The starting design is a 122-residue nanobody (VHH) directed at protein DltD from Bacillaceae, possibly a single domain of it. All binding outcomes here are predictions drawn from modeled complexes, and neither they nor the structures have been measured.

Target sequence: MIDIISESAESQLVHHYCLLTQNNRYDLSIAFSSHFYGKSMVTSIQSSKMALLCLEDIHSEHYWAPKLGIADEDISEIQTFFSMVLQSKHICEL

Starting nanobody: QVQLVESGGGSVQAGGSLRLSCAASGSTSSIVLMGWYRQAPGKQRELVAAIINGRLLVYADFVKGRFTISRDNAKNTVYLQMNSLKPEDTAVYYCKADTKRSGGKLSFISYWGQGTQVTVSS

Computed backbone of the complex, before any changes:
């Protein structure tokens, strides 16, 4: 038996990116919602996994790189990409 | 300081092609990203394509192989080859360069061009 305690719905803008490095391709989907605790949901199609990331989380590459299936040689460039498309949690927590 | 000069915009019929150029001048050795954004009336500015560290190519999925970004490192110039243009590609296209701040590992200063109009008629 499942009780529904609360329900909400929203329309969500999802940006889809194709990232090409010398050796790898990453297909990432990025969606922001206030329901993500001020973070963006970053989804990797290749790994079928996601991570919640804000701008401040880009320095935690040991967390998000293996979770998103990002090869070590590509971390620095993808970190730079995240710095350009992710939002600061301070803006989103308000 | 970085200055960006865009060229190559204009009007074209659907199915046509345009090539945008963005030449960077000034303190260009610190540039980490060069790329293109676009903004249609009533919409937010959105990424189209970028090159990070001259190695990582980033494309928004909506370009779906129709656009190709490239860079001439000797000229500090980035190009956007736009093929199979559609009316929904109509927008002002802005060149962007992000430069690395001294002492900041992921701290950047963004510079924008004035924008160049691309109009695709059906």
């Amino acid at each position: 038996m499942i009780d529904i305690i609360s329900e909400s719905a929203e329309s969500q803008l999802v940006h889809h990116y194709c990232l090409l490095t010398q050796n790898n391709r990453y297909d990432l989907s990025i969606a922001f919602s206030s329901h993500f605790y001020g973070k963006s949901m970053v989804t990797s199609i290749q790994s079928s996994k996601m991570a919640l990331l804000c701008l401040e989380d880009i320095h935690s590459e040991h967390y998000w790189a293996p979770k998103l299936g990002i090869a070590d040689e590509d971390i620095s460039e993808i970190q730079t990409f995240f710095s350009m498309v992710l939002q600061s949690k301070h803006i989103c927590e308000l | 300081q970085v200055q960006l000069v865009e060229s190559g915009g204009g009007s074209v019929q659907a199915g046509g092609s345009l090539r945008l150029s963005c030449a960077a001048s000034g303190s260009t050795s610190s540039i980490v990203l060069m790329g293109w954004y676009r903004q249609a009336p009533g919409k937010q500015r959105e990424l189209v394509a970028a090159i990070i560290n001259g190695r990582l190519l980033v494309y928004a999925d909506f370009v779906k192989g129709r656009f190709t970004i490239s860079r001439d490192n000797a000229k500090n110039t980035v190009y956007l080859q736009m093929n199979s243009l559609k009316p929904e590609d109509t927008a002002v296209y802005y060149c962007k360069a992000d430069t690395k701040r001294s002492g900041g590992k992921l701290s950047f200063i963004s510079y924008w061009g004035q924008g160049t109009q691309v109009t695709v008629s059906s």

Residues are numbered sequentially along each chain, not by an antibody scheme. The binder's CDR2 and adjoining framework run alongside a target strand, where binder L57, Y59 and D61 form backbone hydrogen bonds with target L20, C18 and H16, respectively. Binder I52, L56 and V58 fit against a surface formed by that strand and a helix carrying target E77, I78, T80 and F81, and binder R55 forms a salt bridge with target E77. Binder L33 and D98 meet target M84, while L106 in CDR3 reaches target I58, H59 and Q79. This design is the first baseline, and each mutant is built on and compared with the baseline of the moment.

Relative to the baseline, K to E at position 100 is predicted to bind better. This CDR3 position has no lasting contact with the target as either residue, and binder L56 and D98 actually lose some packing. The contacts do not explain the gain, though a longer-range effect of reversing the charge is possible. E100 joins the baseline.

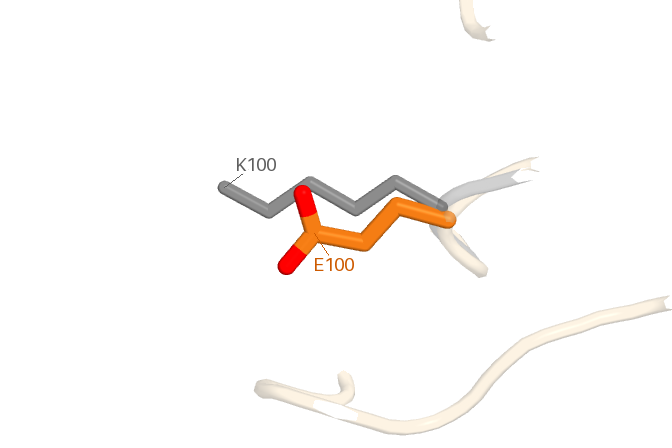
K to E at position 100, with the old side chain gray and the new one orange; target residues, blue in the close-ups, are too distant to appear here. Dashes in these pictures mark polar contacts in a single prediction; the text goes by what most predictions agree on, which may be fewer bonds.

D to N at position 98, when placed in the baseline, shifts predicted binding unfavorably. In CDR3, N98 rests against target M84, which D98 does not steadily reach in this baseline. Binder L56 meanwhile gains target T21 and loses target I78. The new contacts evidently do not pay for the change, and D98 stays.

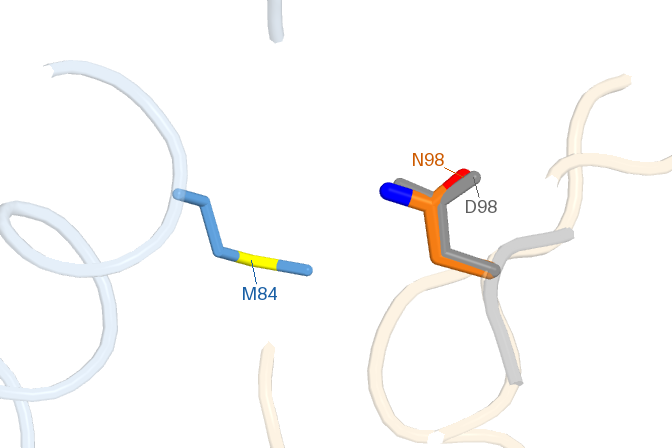
D to N at position 98 beside target M84, with the old binder overlaid on the new pose.

The predicted binding verdict for Y to E at position 59 with F to H at position 108 is much worsened. The model finds no reliable placement for this mutant. Binder Y59 normally pairs with the backbone of target C18 and covers target L20, whereas F108 only grazes target T80 and S83. Putting a charge against a leucine is the likelier problem, but the substitutions are not tested separately. Neither is kept.

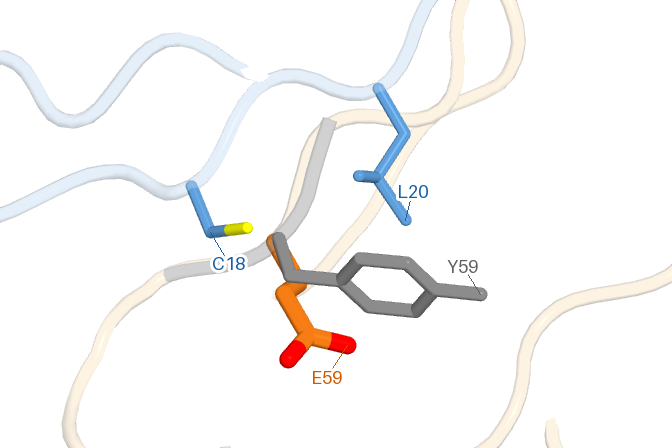
Y to E at position 59, with target C18 and L20.

Taken alone, L to A at position 106 is expected to bind less tightly than the baseline. The leucine extends from CDR3 to target I58, H59 and Q79, while alanine only brushes target I58, H59 and S83. Binder L56 and F108 pick up packing elsewhere, but a methyl group seems too small to fill this site. L106 stays.

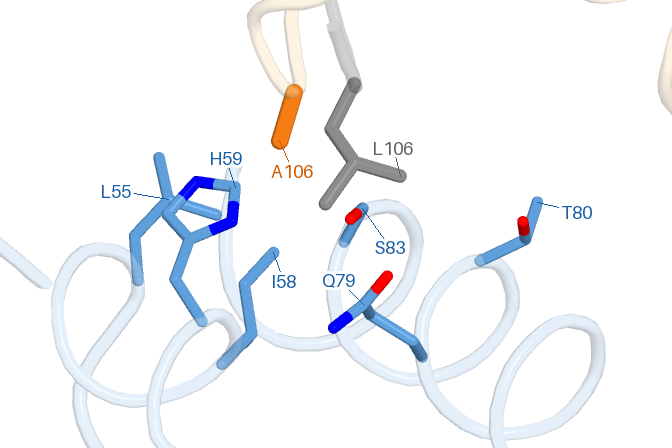
L to A at position 106 among target L55, I58, H59, Q79, T80 and S83.

Relative to the baseline, L to M at position 33 with G to D at position 54 is predicted to bind better. In CDR1, methionine lies against target M84 as leucine did, and binder D98 regains its contact with the same residue. Position 54 in CDR2 stays clear of the target before and after. The flexible methionine may fit more comfortably, but the credit cannot be divided. Both substitutions are carried forward.

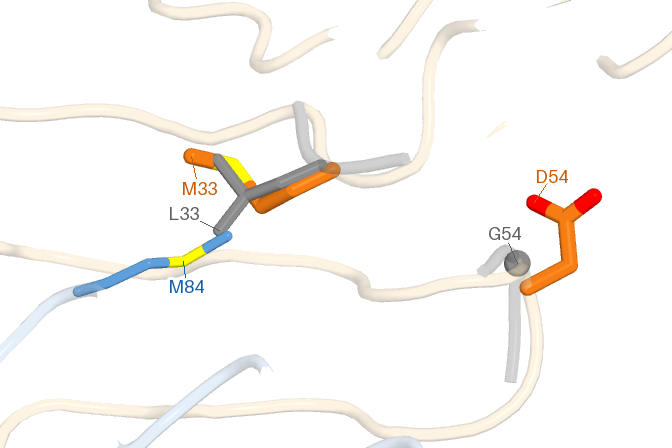
L to M at position 33 and G to D at position 54, with target M84.

D to N at position 98, placed in this updated baseline, again moves predicted binding the wrong way. Both side chains now touch target M84, and binder F108 gains packing with target S83, so the contacts offer no explanation. Since the two residues are almost the same shape, the aspartate's charge or hydrogen bonding may be what matters. D98 is retained.

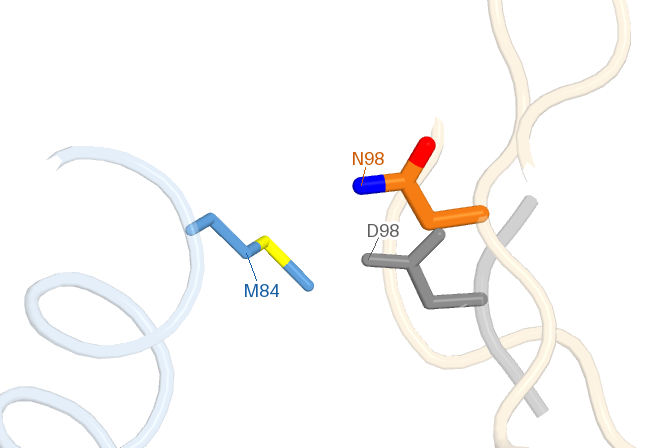
D to N at position 98, next to target M84.

For R to P at position 55, the computed verdict is much weaker binding. In the baseline, this CDR2 arginine forms salt bridges with target D74 and E77 and a hydrogen bond to the backbone of target E73. Proline can do none of that and only skims target L20, T21, Q22 and E77. Binder L56 also loses target I78, and binder D98 loses target M84. The lost charge pairing probably matters, and proline may distort the loop too. R55 stays.

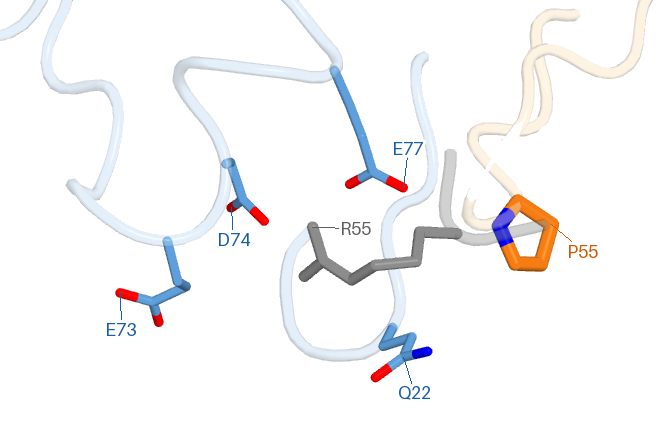
R to P at position 55, with target Q22, E73, D74 and E77.

Taken together, L to W at position 56 and L to I at position 57 are expected to bind far less tightly than the baseline. No dependable complex emerges. Binder L56 normally nestles among target L19, E77 and I78, where tryptophan may be too bulky, and binder L57 supplies a backbone hydrogen bond to target L20. Either substitution could be responsible, and both are dropped.

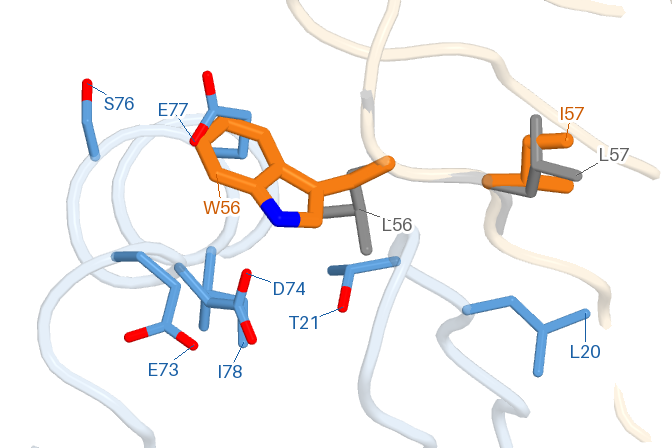
L to W at position 56 and L to I at position 57, overlaid on the earlier pose, with target residues including L20, T21, E77 and I78.

Relative to the baseline, G to L at position 104 is predicted to bind about the same. Neither residue at this CDR3 position holds a contact with the target, so the added hydrophobic side chain appears to have nothing to bury itself against. The baseline keeps G104.

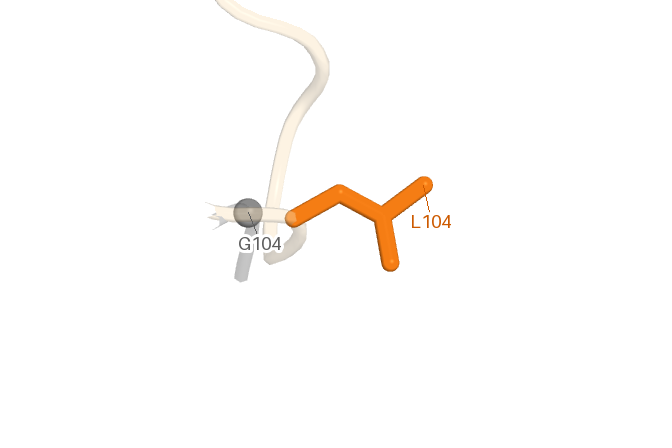
G to L at position 104, with no target residue near enough to draw.

R to E at position 55 and L to Y at position 106, when placed in the baseline, shift predicted binding sharply for the worse. The binder adopts a different pose. E55 has none of the arginine's contacts with target E73, D74 and E77, and Y106 lies against target Y17 and V85 instead of I58 and Q79. Repulsion from the acidic patch is a plausible cause, although the tyrosine may contribute. Neither is adopted.

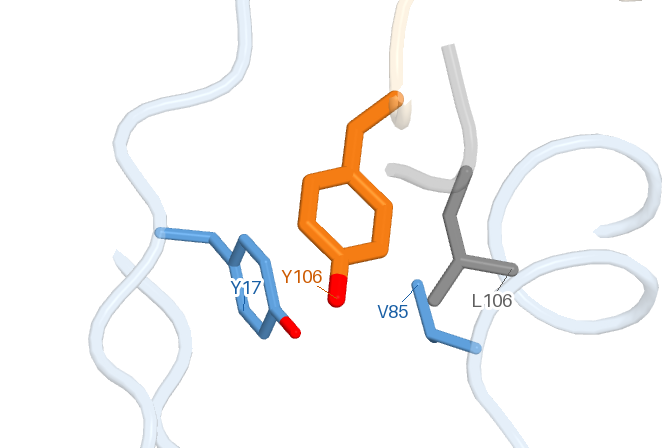
L to Y at position 106 with target Y17 and V85, the old binder overlaid on the new pose.

The predicted verdict for N to A at position 53 with L to F at position 57 is steady binding. Alanine keeps only a faint touch on target E77, where asparagine was packed against it. Binder F57 preserves the backbone hydrogen bond to target L20, an interaction that needs no particular side chain. Both positions seem to have some latitude, unless the effects cancel. The baseline is unchanged.

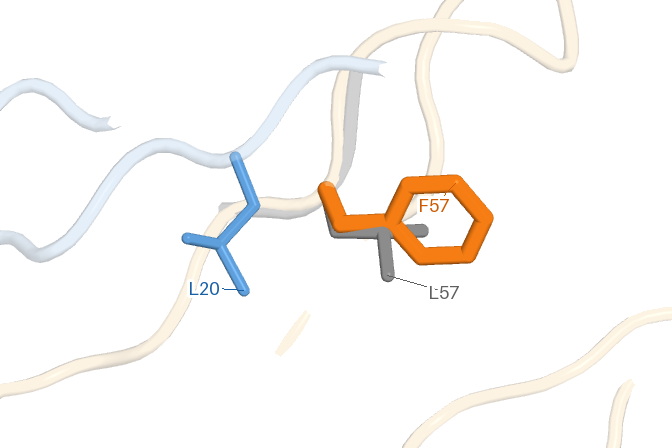
L to F at position 57, beside target L20.

Taken as a pair, M to L at position 33 and D to N at position 98 are expected to bind less tightly than the baseline. Both positions touch target M84 before and after, so the contacts do not account for the decline. N98 is already unfavorable alone, which leaves the separate value of M33 unsettled. M33 and D98 stay.

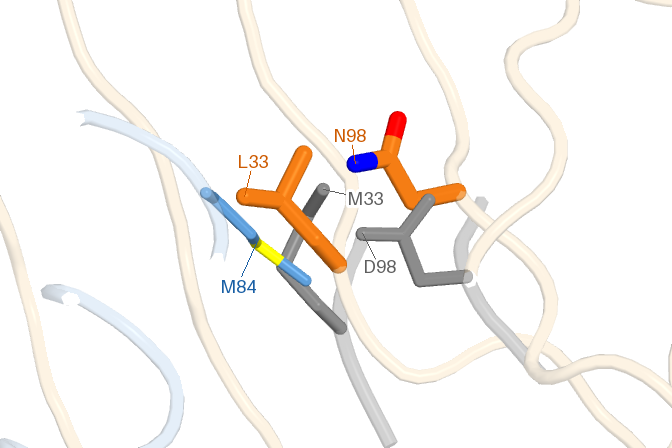
M to L at position 33 and D to N at position 98, with target M84.

Relative to the baseline, F to Q at position 108 is predicted to bind better. Glutamine, like phenylalanine, makes only glancing contact with target T80 and S83, and the differences lie elsewhere. Binder L47 gains target M84, binder K105 gains target Q79 and binder L106 gains target L55, while binder D98 loses target M84. Removing the bulky ring may let CDR3 settle against the helices. Q108 enters the baseline.

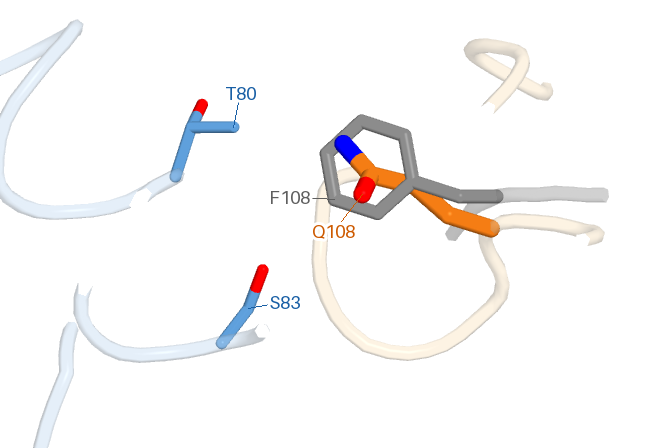
F to Q at position 108, with target T80 and S83.

N to D at position 53, when placed in the baseline, shifts predicted binding strongly in the unfavorable direction. In this baseline the asparagine hydrogen bonds to target E77. Aspartate has nearly the same shape but sets a negative charge beside that glutamate. Since alanine was tolerated here in a double mutant, repulsion likely matters more than the missing hydrogen bond. N53 stays.

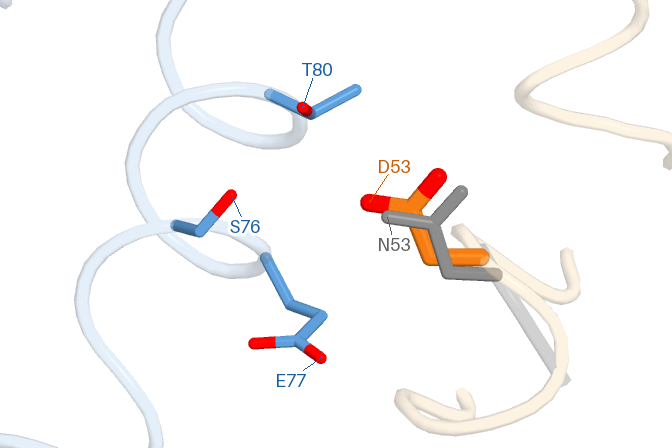
N to D at position 53, with target S76, E77 and T80.

The computed binding verdict for N to P at position 53 with L to D at position 56 is much worsened. The model cannot settle on a bound arrangement. Proline removes the hydrogen bond to target E77 and constrains CDR2. Aspartate puts a charge where leucine sat among target L19, L20, T21, E77 and I78. Either could upset the interface, and neither is kept.

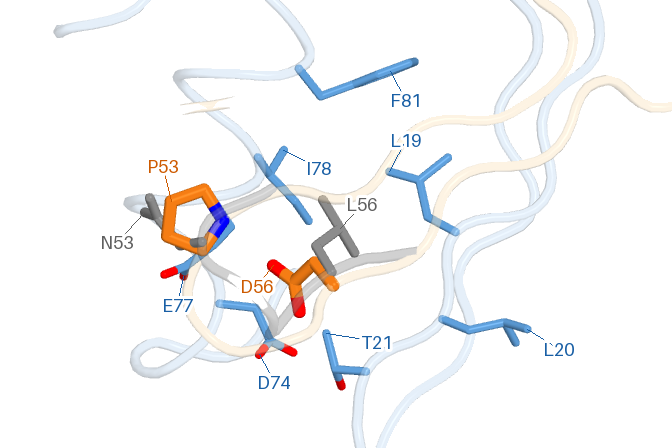
N to P at position 53 and L to D at position 56, overlaid on the earlier pose, with target residues including L19, E77, I78 and F81.

Taken together, A to Y at position 50 and I to N at position 52 are expected to bind far less tightly than the baseline. This mutant yields no trustworthy pose. Binder A50 just reaches target M84, and binder I52 covers target E77, T80, F81 and M84. Tyrosine may crowd the site, while asparagine gives up hydrophobic packing, but their shares are unknown. Both are discarded.

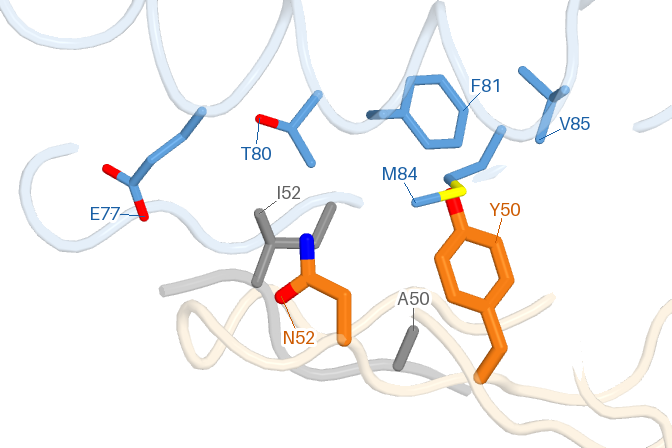
A to Y at position 50 and I to N at position 52, with target E77, T80, F81, M84 and V85.

Relative to the baseline, Q to L at position 108 is predicted to bind about equally well. Leucine makes firmer contact with target S83 than glutamine does, without a clear benefit. This suggests that the earlier gain here owes more to losing the ring than to adding a polar group. Q108 remains.

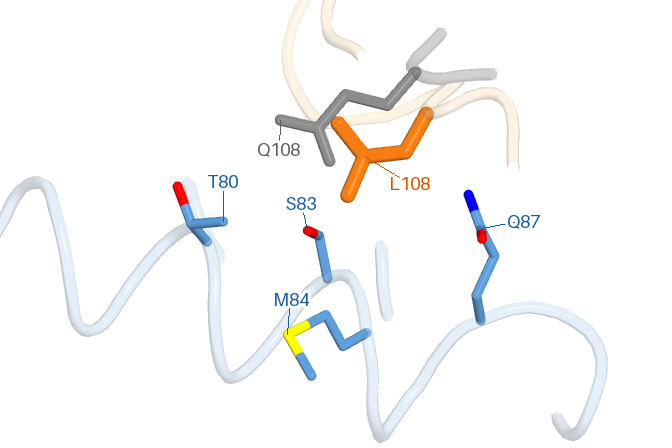
Q to L at position 108, with target T80, S83, M84 and Q87.

L to I at position 57 and V to R at position 58, when placed in the baseline, shift predicted binding steeply downward. No credible placement is found. Binder V58 normally sits against target L19 and F81, a hydrophobic spot that seems ill suited to a long, charged arginine. However, I57 could disturb the backbone pairing with target L20, and it is never tested alone. The baseline keeps L57 and V58.

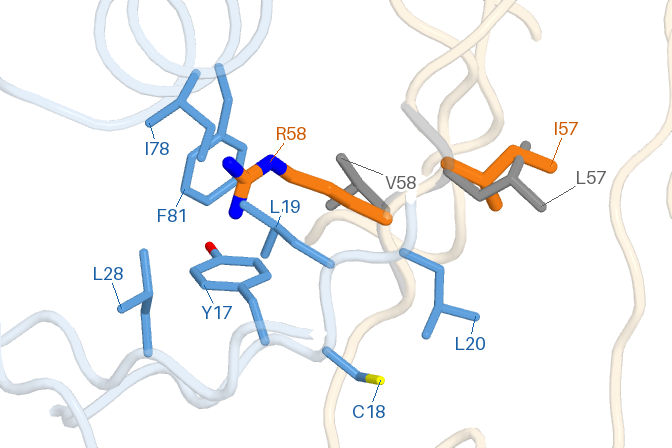
L to I at position 57 and V to R at position 58, overlaid on the earlier pose, with target residues including L19, L20 and F81.

For L to T at position 56, the predicted verdict is weaker binding. Threonine still touches target T21 and E77 and adds a hydrogen bond to E77, but it loses target L19, L20 and I78. Binder R55 gains target Q22 while giving up its bonds to target E73 and D74, and binder Y59 loses its packing with target L20. The polar bond apparently cannot replace the leucine's hydrophobic fit. L56 stays.

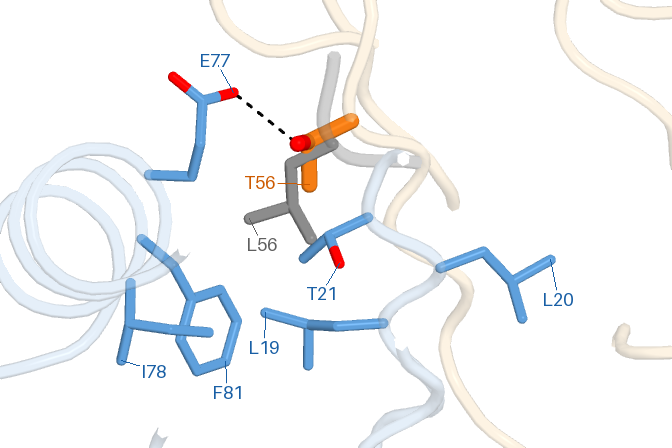
L to T at position 56 among target L19, L20, T21, E77, I78 and F81.

The best design overall carries L to M at position 33, G to D at position 54, K to E at position 100 and F to Q at position 108. It is predicted to bind far better than the start, and its interface is modeled with confidence.

Final nanobody: QVQLVESGGGSVQAGGSLRLSCAASGSTSSIVMMGWYRQAPGKQRELVAAIINDRLLVYADFVKGRFTISRDNAKNTVYLQMNSLKPEDTAVYYCKADTERSGGKLSQISYWGQGTQVTVSS

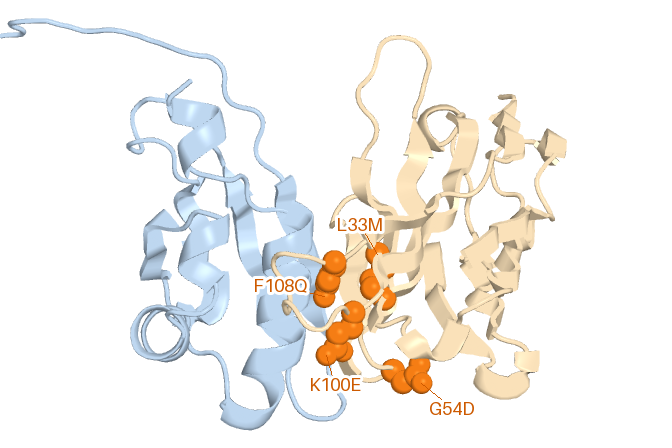
The whole final complex, with the target pale blue, the binder pale orange and the side chains that differ from the start shown as orange spheres.

The predictions favor a binder that keeps the backbone pairing of its positions 57, 59 and 61 with target L20, C18 and H16, backed by hydrophobic side chains. Leucine at binder position 56 suits the site around target L19 and I78, and leucine at 106 suits the one around target I58, with smaller residues faring worse at both. Binder I52, V58 and Y59 also look worth preserving, although that evidence comes only from double mutants. Facing the acidic target D74 and E77, the models prefer arginine at binder position 55 and a neutral residue at 53.

Around this core, the predictions favor aspartate over asparagine at binder position 98, glutamate over lysine at 100, a medium-sized, nonaromatic side chain at 108, and M33 together with D54. The substitutions they advise against are an acid at 53 and proline at 55, along with, less certainly, an acid at 55 and charged or oversized residues in the hydrophobic center of the CDR2 interface.